The target is a transposase IS200-like domain-containing protein from Ignavibacteria, and the sequence shown may be just one domain of it. Its site spans a β-sheet face, an exposed strand edge and the neighboring helices and loops. A 74-residue minibinder lays a short strand along that edge and its first helix across the face.

Target sequence: MFTRKVLRLNNFDYSGDGFYFVTICSAHKAELFGKVVSEIVVLNNLGRIVEDSWLKVGSLHEDIRLDEYVIMPNHVHGIIIIEDNVADANFASTTNRTEMLLSKVIQLFKRAVTIQINKERSGKGAIWQRSYFDRVIRNEKELYQIRNYIRQNPLKWHLEKNEIVNLAL

Starting binder: MDLEFRYHSDDDDLDEEDRNFAFFIMGLDFLALAYEEFKGDEELILEELEELFKKLGGNPEVFEEAFDVFFSLV

This is the structural model for those sequences.
Amino acid sequence: MFTRKVLRLNNFDYSGDGFYFVTICSAHKAELFGKVVSEIVVLNNLGRIVEDSWLKVGSLHEDIRLDEYVIMPNHVHGIIIIEDNVADANFASTTNRTEMLLSKVIQLFKRAVTIQINKERSGKGAIWQRSYFDRVIRNEKELYQIRNYIRQNPLKWHLEKNEIVNLAL
Amino acid sequence: MDLEFRYHSDDDDLDEEDRNFAFFIMGLDFLALAYEEFKGDEELILEELEELFKKLGGNPEVFEEAFDVFFSLV
Repeated sequence: MFTRKVLRLNNFDYSGDGFYFVTICSAHKAELFGKVVSEIVVLNNLGRIVEDSWLKVGSLHEDIRLDEYVIMPNHVHGIIIIEDNVADANFASTTNRTEMLLSKVIQLFKRAVTIQINKERSGKGAIWQRSYFDRVIRNEKELYQIRNYIRQNPLKWHLEKNEIVNLAL
Repeated sequence: MDLEFRYHSDDDDLDEEDRNFAFFIMGLDFLALAYEEFKGDEELILEELEELFKKLGGNPEVFEEAFDVFFSLV
């Protein structure tokens, strides 16, 4: 059963910022980052590296901020906020700037994690799939919904436990 | 509501099992958002989302599994 709190959003501004819900999966469904114990994700040392690297994403560029996130045993969800530079909006090449920066941020995150994990385990195997999903968050209602989804792991716990390994499609 | 997700890949489908897993996870993200938007109407959610999932390149059977799993929890 999900519990909600009403959060006040000060300074939310749709017109200037890109709010991106991202999903990034490990290679080979590998449960590298921890395991679910009694409906709680318990991160291992590799999972803590992932979390530390995620938190450092906010310092990669002055236009980047982090919102809600979760590190699951074999995937990551998060909200990345990228501020649009208003000065650049006056030129024909301003479209998709925030999306290009998003792509770069995800690339840098994946690489930082891979480097640190490979130091920890002596350079074994791929960490991440080469892909990711995103969705542009378009309004405050959706932002609250996605924050709540990220905070409330029961759906993800169920999937990790019961259904993901049975994709013999 | 616009339920548009975007799939970004440097290289197409190196591993079908990995692709199916990623789309399964994304399918659950889809359903979580759609559930709120369509007030839990399963038939409407199925009608609205199956084509979107397919347009992204998702296997319909993966969507059906995600759908079944999601609605077993709600």

Nothing here is measured in a lab: the structures are predictions, and each effect is judged from a computed score. In each round, a script makes one or two swaps in the parent, the best binder so far.

The first round changes Y to M at position 7, on the binder's strand, where the tyrosine rests against target S131 and F133. The variant is inferior by the score, and it cannot be placed reliably on the target. A flexible methionine may be a poor substitute for a flat ring in holding the strand against this surface.

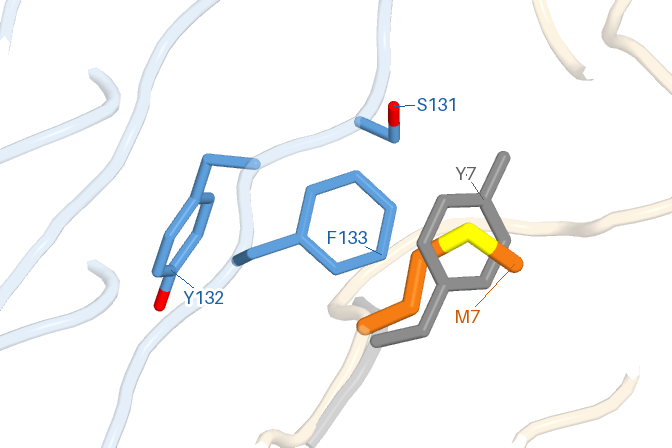
Y to M at position 7 near target S131, Y132 and F133, with the old side chain gray, the new one orange and target residues blue. Dashes in these pictures mark polar contacts in a single prediction; the text follows the consensus of the predictions, so the two can differ.

Round 2 combines F to Y at position 21 with E to K at position 61. Binder F21, in the first helix, contacts target C25, K29, N74 and I164, while binder E61, in the third, meets target L169. Computed binding holds about level, so the parent stays. The tyrosine leaves C25 but hydrogen-bonds to N74 and the backbone of target E160, and the lysine still meets L169. Contacts lost elsewhere may offset the new bonds.

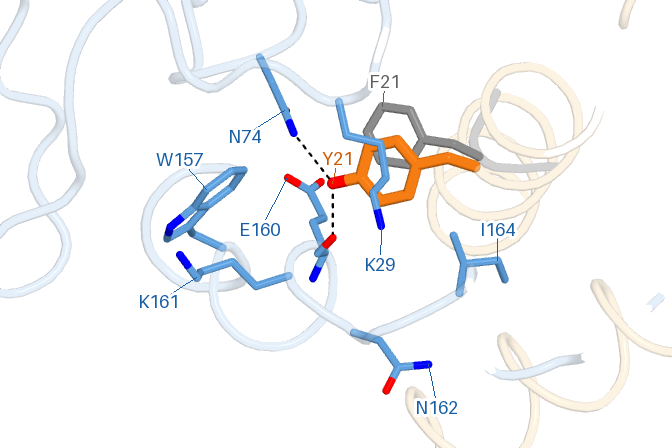
F to Y at position 21, with target residues including K29, N74, E160 and I164.

Round 3 makes two swaps in the first helix, I to V at position 25 and E to K at position 36. The isoleucine lies against target C25 and H75, and the glutamate against target Q145. The pair scores below the parent and yields no dependable model of the complex. Valine may leave a gap, or the reversed charge may be unwelcome, but the two effects cannot be separated.

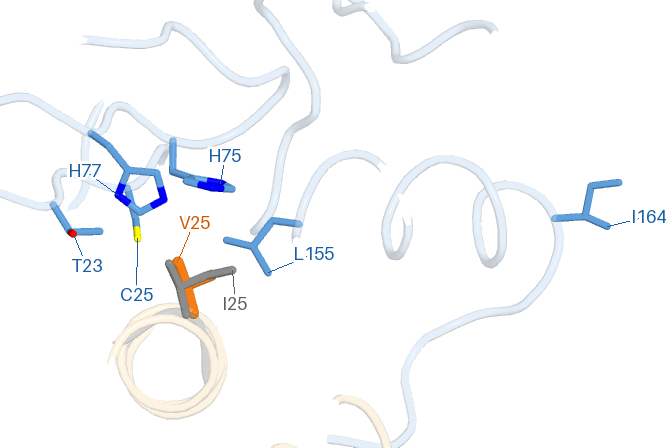
I to V at position 25, with target residues including T23, C25, H75 and H77.

In round 4, E becomes D at both positions 4 and 36. Binder E4, in the opening loop, makes a backbone hydrogen bond to target R135, and binder E36 touches target Q145. The calculation has no real preference. Binder D4 gains a salt bridge to target R138 just as binder D2 loses its own, which looks like an even exchange. The shortened side chain at 36 only grazes Q145.

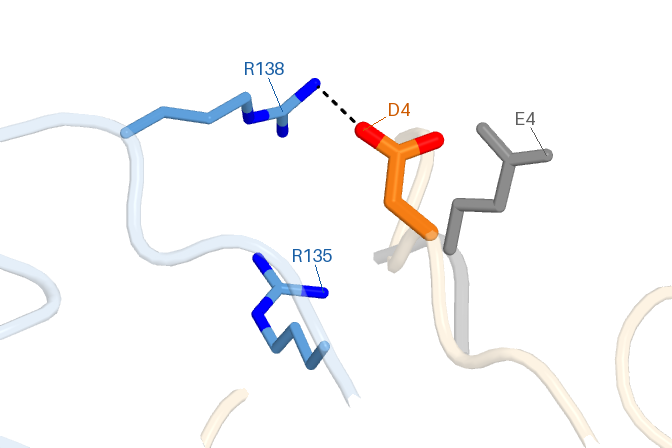
E to D at position 4, beside target R135 and R138.

Round 5 changes L to F at position 33, in the first helix, where the leucine contacts target R135 and I146. Computed binding goes up sharply, and this variant becomes the parent. The phenylalanine keeps both contacts and also reaches target F21 and Y149. Its larger ring probably fills a hydrophobic, partly aromatic pocket that leucine leaves incompletely occupied. Because the swap comes alone, the gain can be assigned to it.

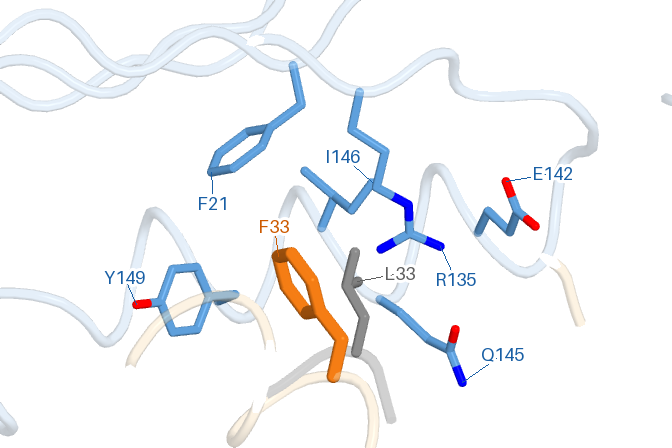
L to F at position 33, among target residues including F21, R135, I146 and Y149.

Round 6 tries F to Y at position 24, a first-helix residue that touches target E163 in the current parent. The calculation strongly disfavors it. The tyrosine meets target V165 instead, the binder shifts on the target, and binder F5 loses contact with target F21. The added hydroxyl may not fit the original arrangement, though the contacts do not show why the cost is so large.

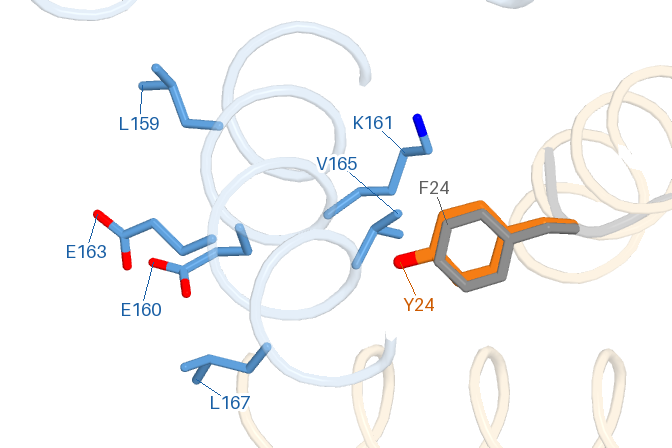
F to Y at position 24, with target residues including E160, E163, V165 and L167.

Round 7 pairs F to Y at position 21 with I to M at position 25. The phenylalanine contacts target C25, K29, N74 and I164, and the isoleucine shares C25 while also touching target H75. This variant falls far below the parent, with no trustworthy placement. Two longer side chains one helical turn apart might crowd each other in this setting, but there are no reliable contacts to confirm it.

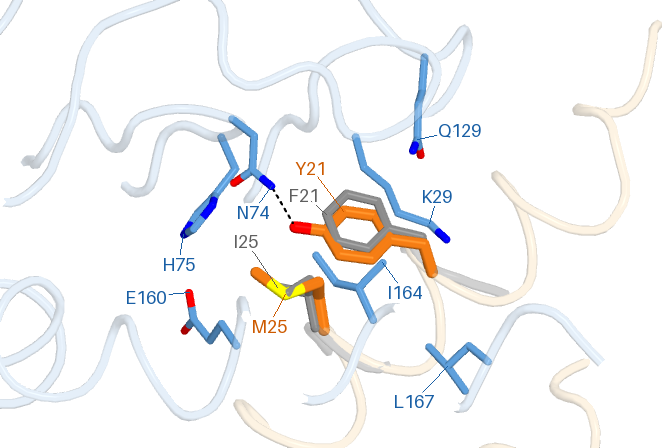
F to Y at position 21 and I to M at position 25, with target residues including K29, N74, H75 and E160.

Round 8 joins F to Y at position 21 with A to S at position 32. Binder F21 has the same neighbors as before, and binder A32 sits against target Y149. The pair is superior by the score, and both swaps pass into the parent. The tyrosine hydrogen-bonds to target N74 and the E160 backbone, while the serine keeps the Y149 contact and bonds to target K156. Both hydroxyls find polar partners, a plausible source of the gain, although neither is tested alone.

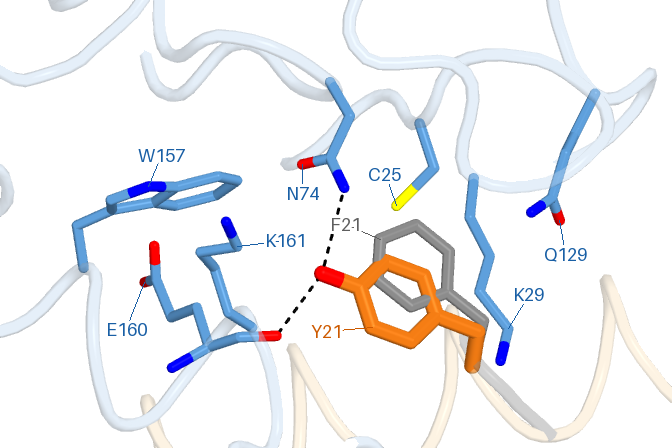
F to Y at position 21, with target residues including C25, K29, N74 and E160.

Round 9 changes M to I at position 1, the binder's tip, which has no lasting contact with the target. Computed binding is essentially unchanged, and the parent is kept. The isoleucine finds no steady partner either. The next few residues gain backbone bonds to target R135, V136 and R138, while some contacts elsewhere disappear.

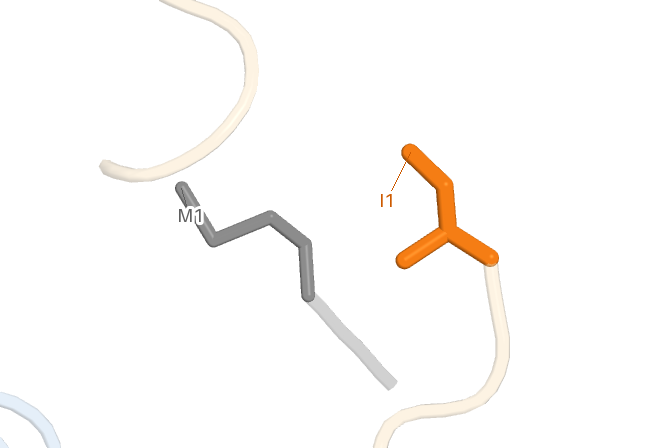
M to I at position 1, with the old binder laid onto the new pose and no target residue near enough to draw.

In round 10, the swap is L to Y at position 28, where the first-helix leucine nestles against target L159 and E160. The result is inferior by the score. The tyrosine only brushes target Y149 and E160, and binder Y21 loses its hydrogen bond to the E160 backbone. The rigid ring seems to fit less well than leucine and to loosen neighboring contacts.

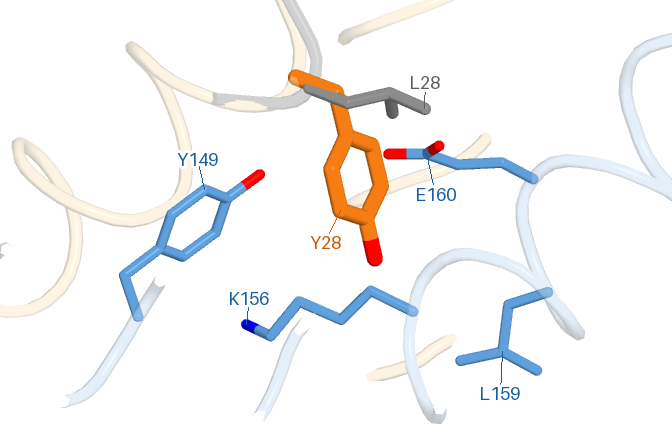
L to Y at position 28, near target Y149, K156, L159 and E160.

Round 11 brings D to N at position 15 and A to W at position 22. The aspartate, in a loop, just reaches target H28, and the helical alanine lightly touches target C25, Q129 and F133. Computed binding goes down steeply, and the binder's position becomes uncertain. Tryptophan may be too bulky for the alanine's space, though the lost charge at 15 could also contribute.

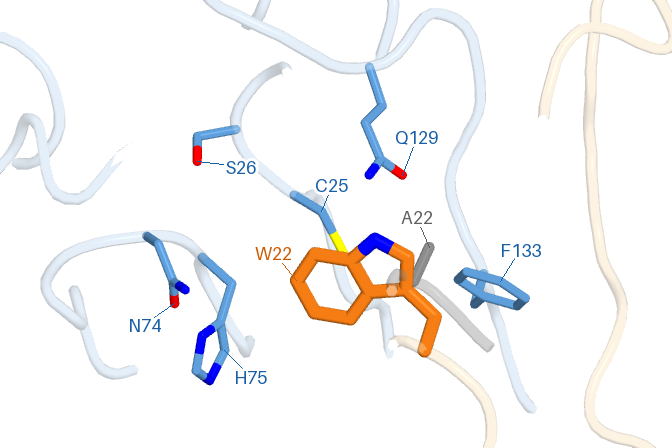
A to W at position 22, with target residues including C25, H75, Q129 and F133.

Round 12 alters the binder's strand, with R to H at position 6 and Y to R at position 7. The arginine forms salt bridges with target E99 and D134 and pairs its backbone with D134, while the tyrosine lies on target S131 and F133. The calculation heavily disfavors the pair. Binder H6 keeps the backbone pairing and hydrogen-bonds to D134, but both salt bridges vanish. Binder R7 retains the tyrosine's neighbors and bonds to S131. The lost charge pairing is a likely cause, though removing the ring at 7 may matter too.

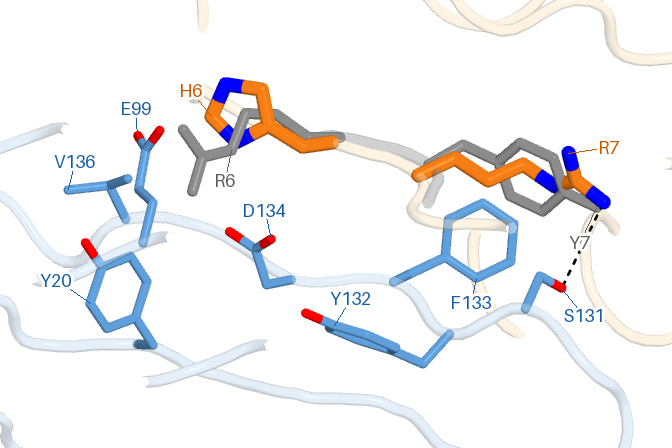
R to H at position 6 and Y to R at position 7, with target residues including E99, S131, F133 and D134.

Round 13 makes the swaps A to T at position 22 and E to S at position 36. The alanine has only light contact with target C25, Q129 and F133, as does the glutamate with target Q145. The variant scores below the parent. The threonine sits more firmly against C25 and F133 and hydrogen-bonds to Q129, while the serine still skims Q145. However, binder Y21 and F24 lose contacts with target E160 and N162, respectively. Extra bulk at 22 may nudge the helix, and both new residues are generally poorer helix formers.

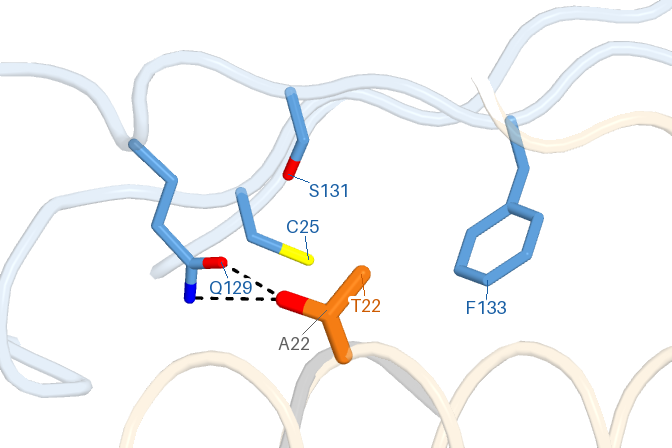
A to T at position 22, beside target C25, Q129, S131 and F133.

Round 14 combines I to M at position 25 with D to Q at position 29. The isoleucine touches target H75 and E160. The aspartate contacts target F21 and Y149 and hydrogen-bonds to target T23 and Y149, but lies near the like charge of E160. Computed binding goes up, and both swaps are carried forward. Each new side chain reaches target F133, and the glutamine keeps the T23 bond while giving up the one to Y149. Removing a repulsive charge from an aromatic environment plausibly helps. Since methionine at 25 also appears in the disfavored variant of round 7, its value probably depends on its surroundings.

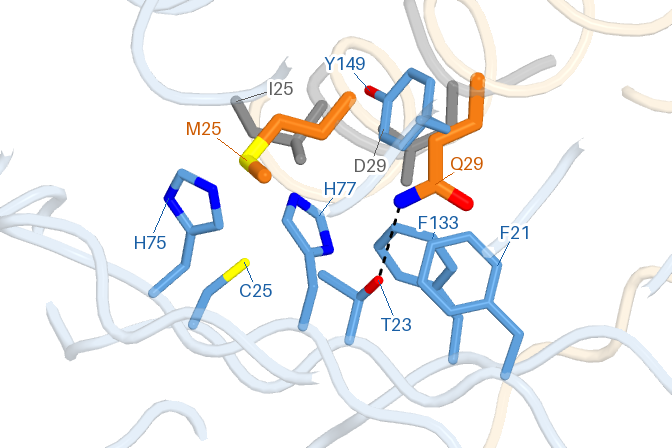
D to Q at position 29 and I to M at position 25, with target residues including F21, T23, H75, F133 and Y149.

Round 15 changes E to K at position 65, in the third helix, where the glutamate scarcely reaches target N162. The score shows no clear difference, so the parent remains. The lysine meets target L167, while a few first-helix contacts with target L159 and E160 drop away. Charge appears to matter little at this peripheral position.

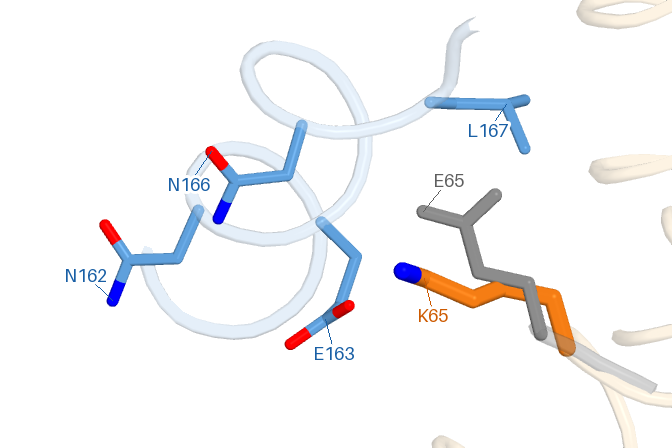
E to K at position 65, near target N162, E163, N166 and L167.

Round 16 pairs R to Y at position 6 with E to N at position 37. Binder R6 touches target V136 and forms salt bridges with target E99 and D134, and binder E37 forms one with target K141. The variant is far inferior by the score and has no reliable docked arrangement. Neutral side chains cannot make these salt bridges, which probably explains the drop. As in round 12, losing the arginine accompanies a large decline, though it is never removed alone.

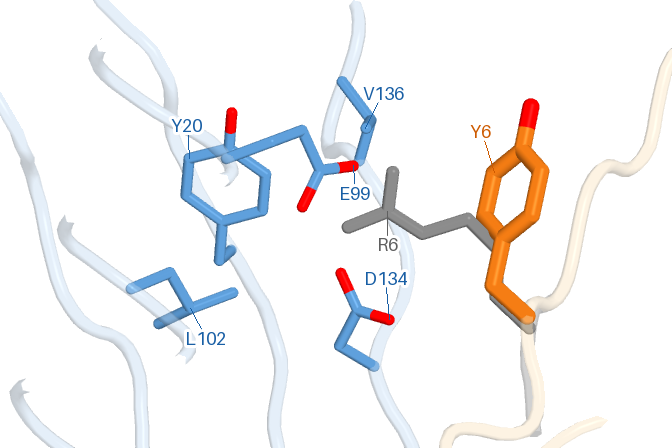
R to Y at position 6, with target Y20, E99, L102, D134 and V136.

The overall best is the round 14 design, which carries Y21, M25, Q29, S32 and F33. It scores far above the starting binder, and its interface is predicted with confidence.

Final binder: MDLEFRYHSDDDDLDEEDRNYAFFMMGLQFLSFAYEEFKGDEELILEELEELFKKLGGNPEVFEEAFDVFFSLV

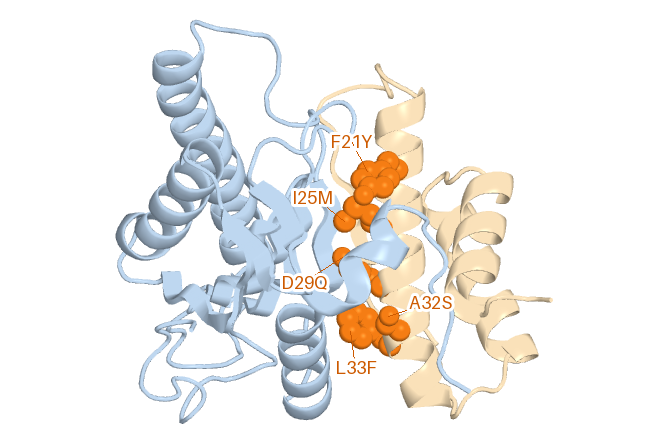
The whole final complex, with the target pale blue, the binder pale orange and the side chains that differ from the start as orange spheres.

For this target, the predictions favor a strand paired with the edge at target Y132 to V136, carrying arginine at binder position 6 for target E99 and D134, and tyrosine at 7. On the first helix, the clearest preference is for phenylalanine at 33, in the pocket of target F21, R135, I146 and Y149. Paired swaps support neutral glutamine at 29 for target T23, alongside methionine at 25, and tyrosine at 21 for target N74 and the E160 backbone, alongside serine at 32. That serine's bond to target K156 does not persist in the final model.

The calculations also favor keeping alanine at binder position 22, phenylalanine at 24, leucine at 28 and, less certainly, glutamate at 37 for target K141. The changes to avoid are tyrosine at 24 or 28 and methionine at 7, and probably also added bulk at 22, a shorter side chain at 25 and loss of the positive charge at 6.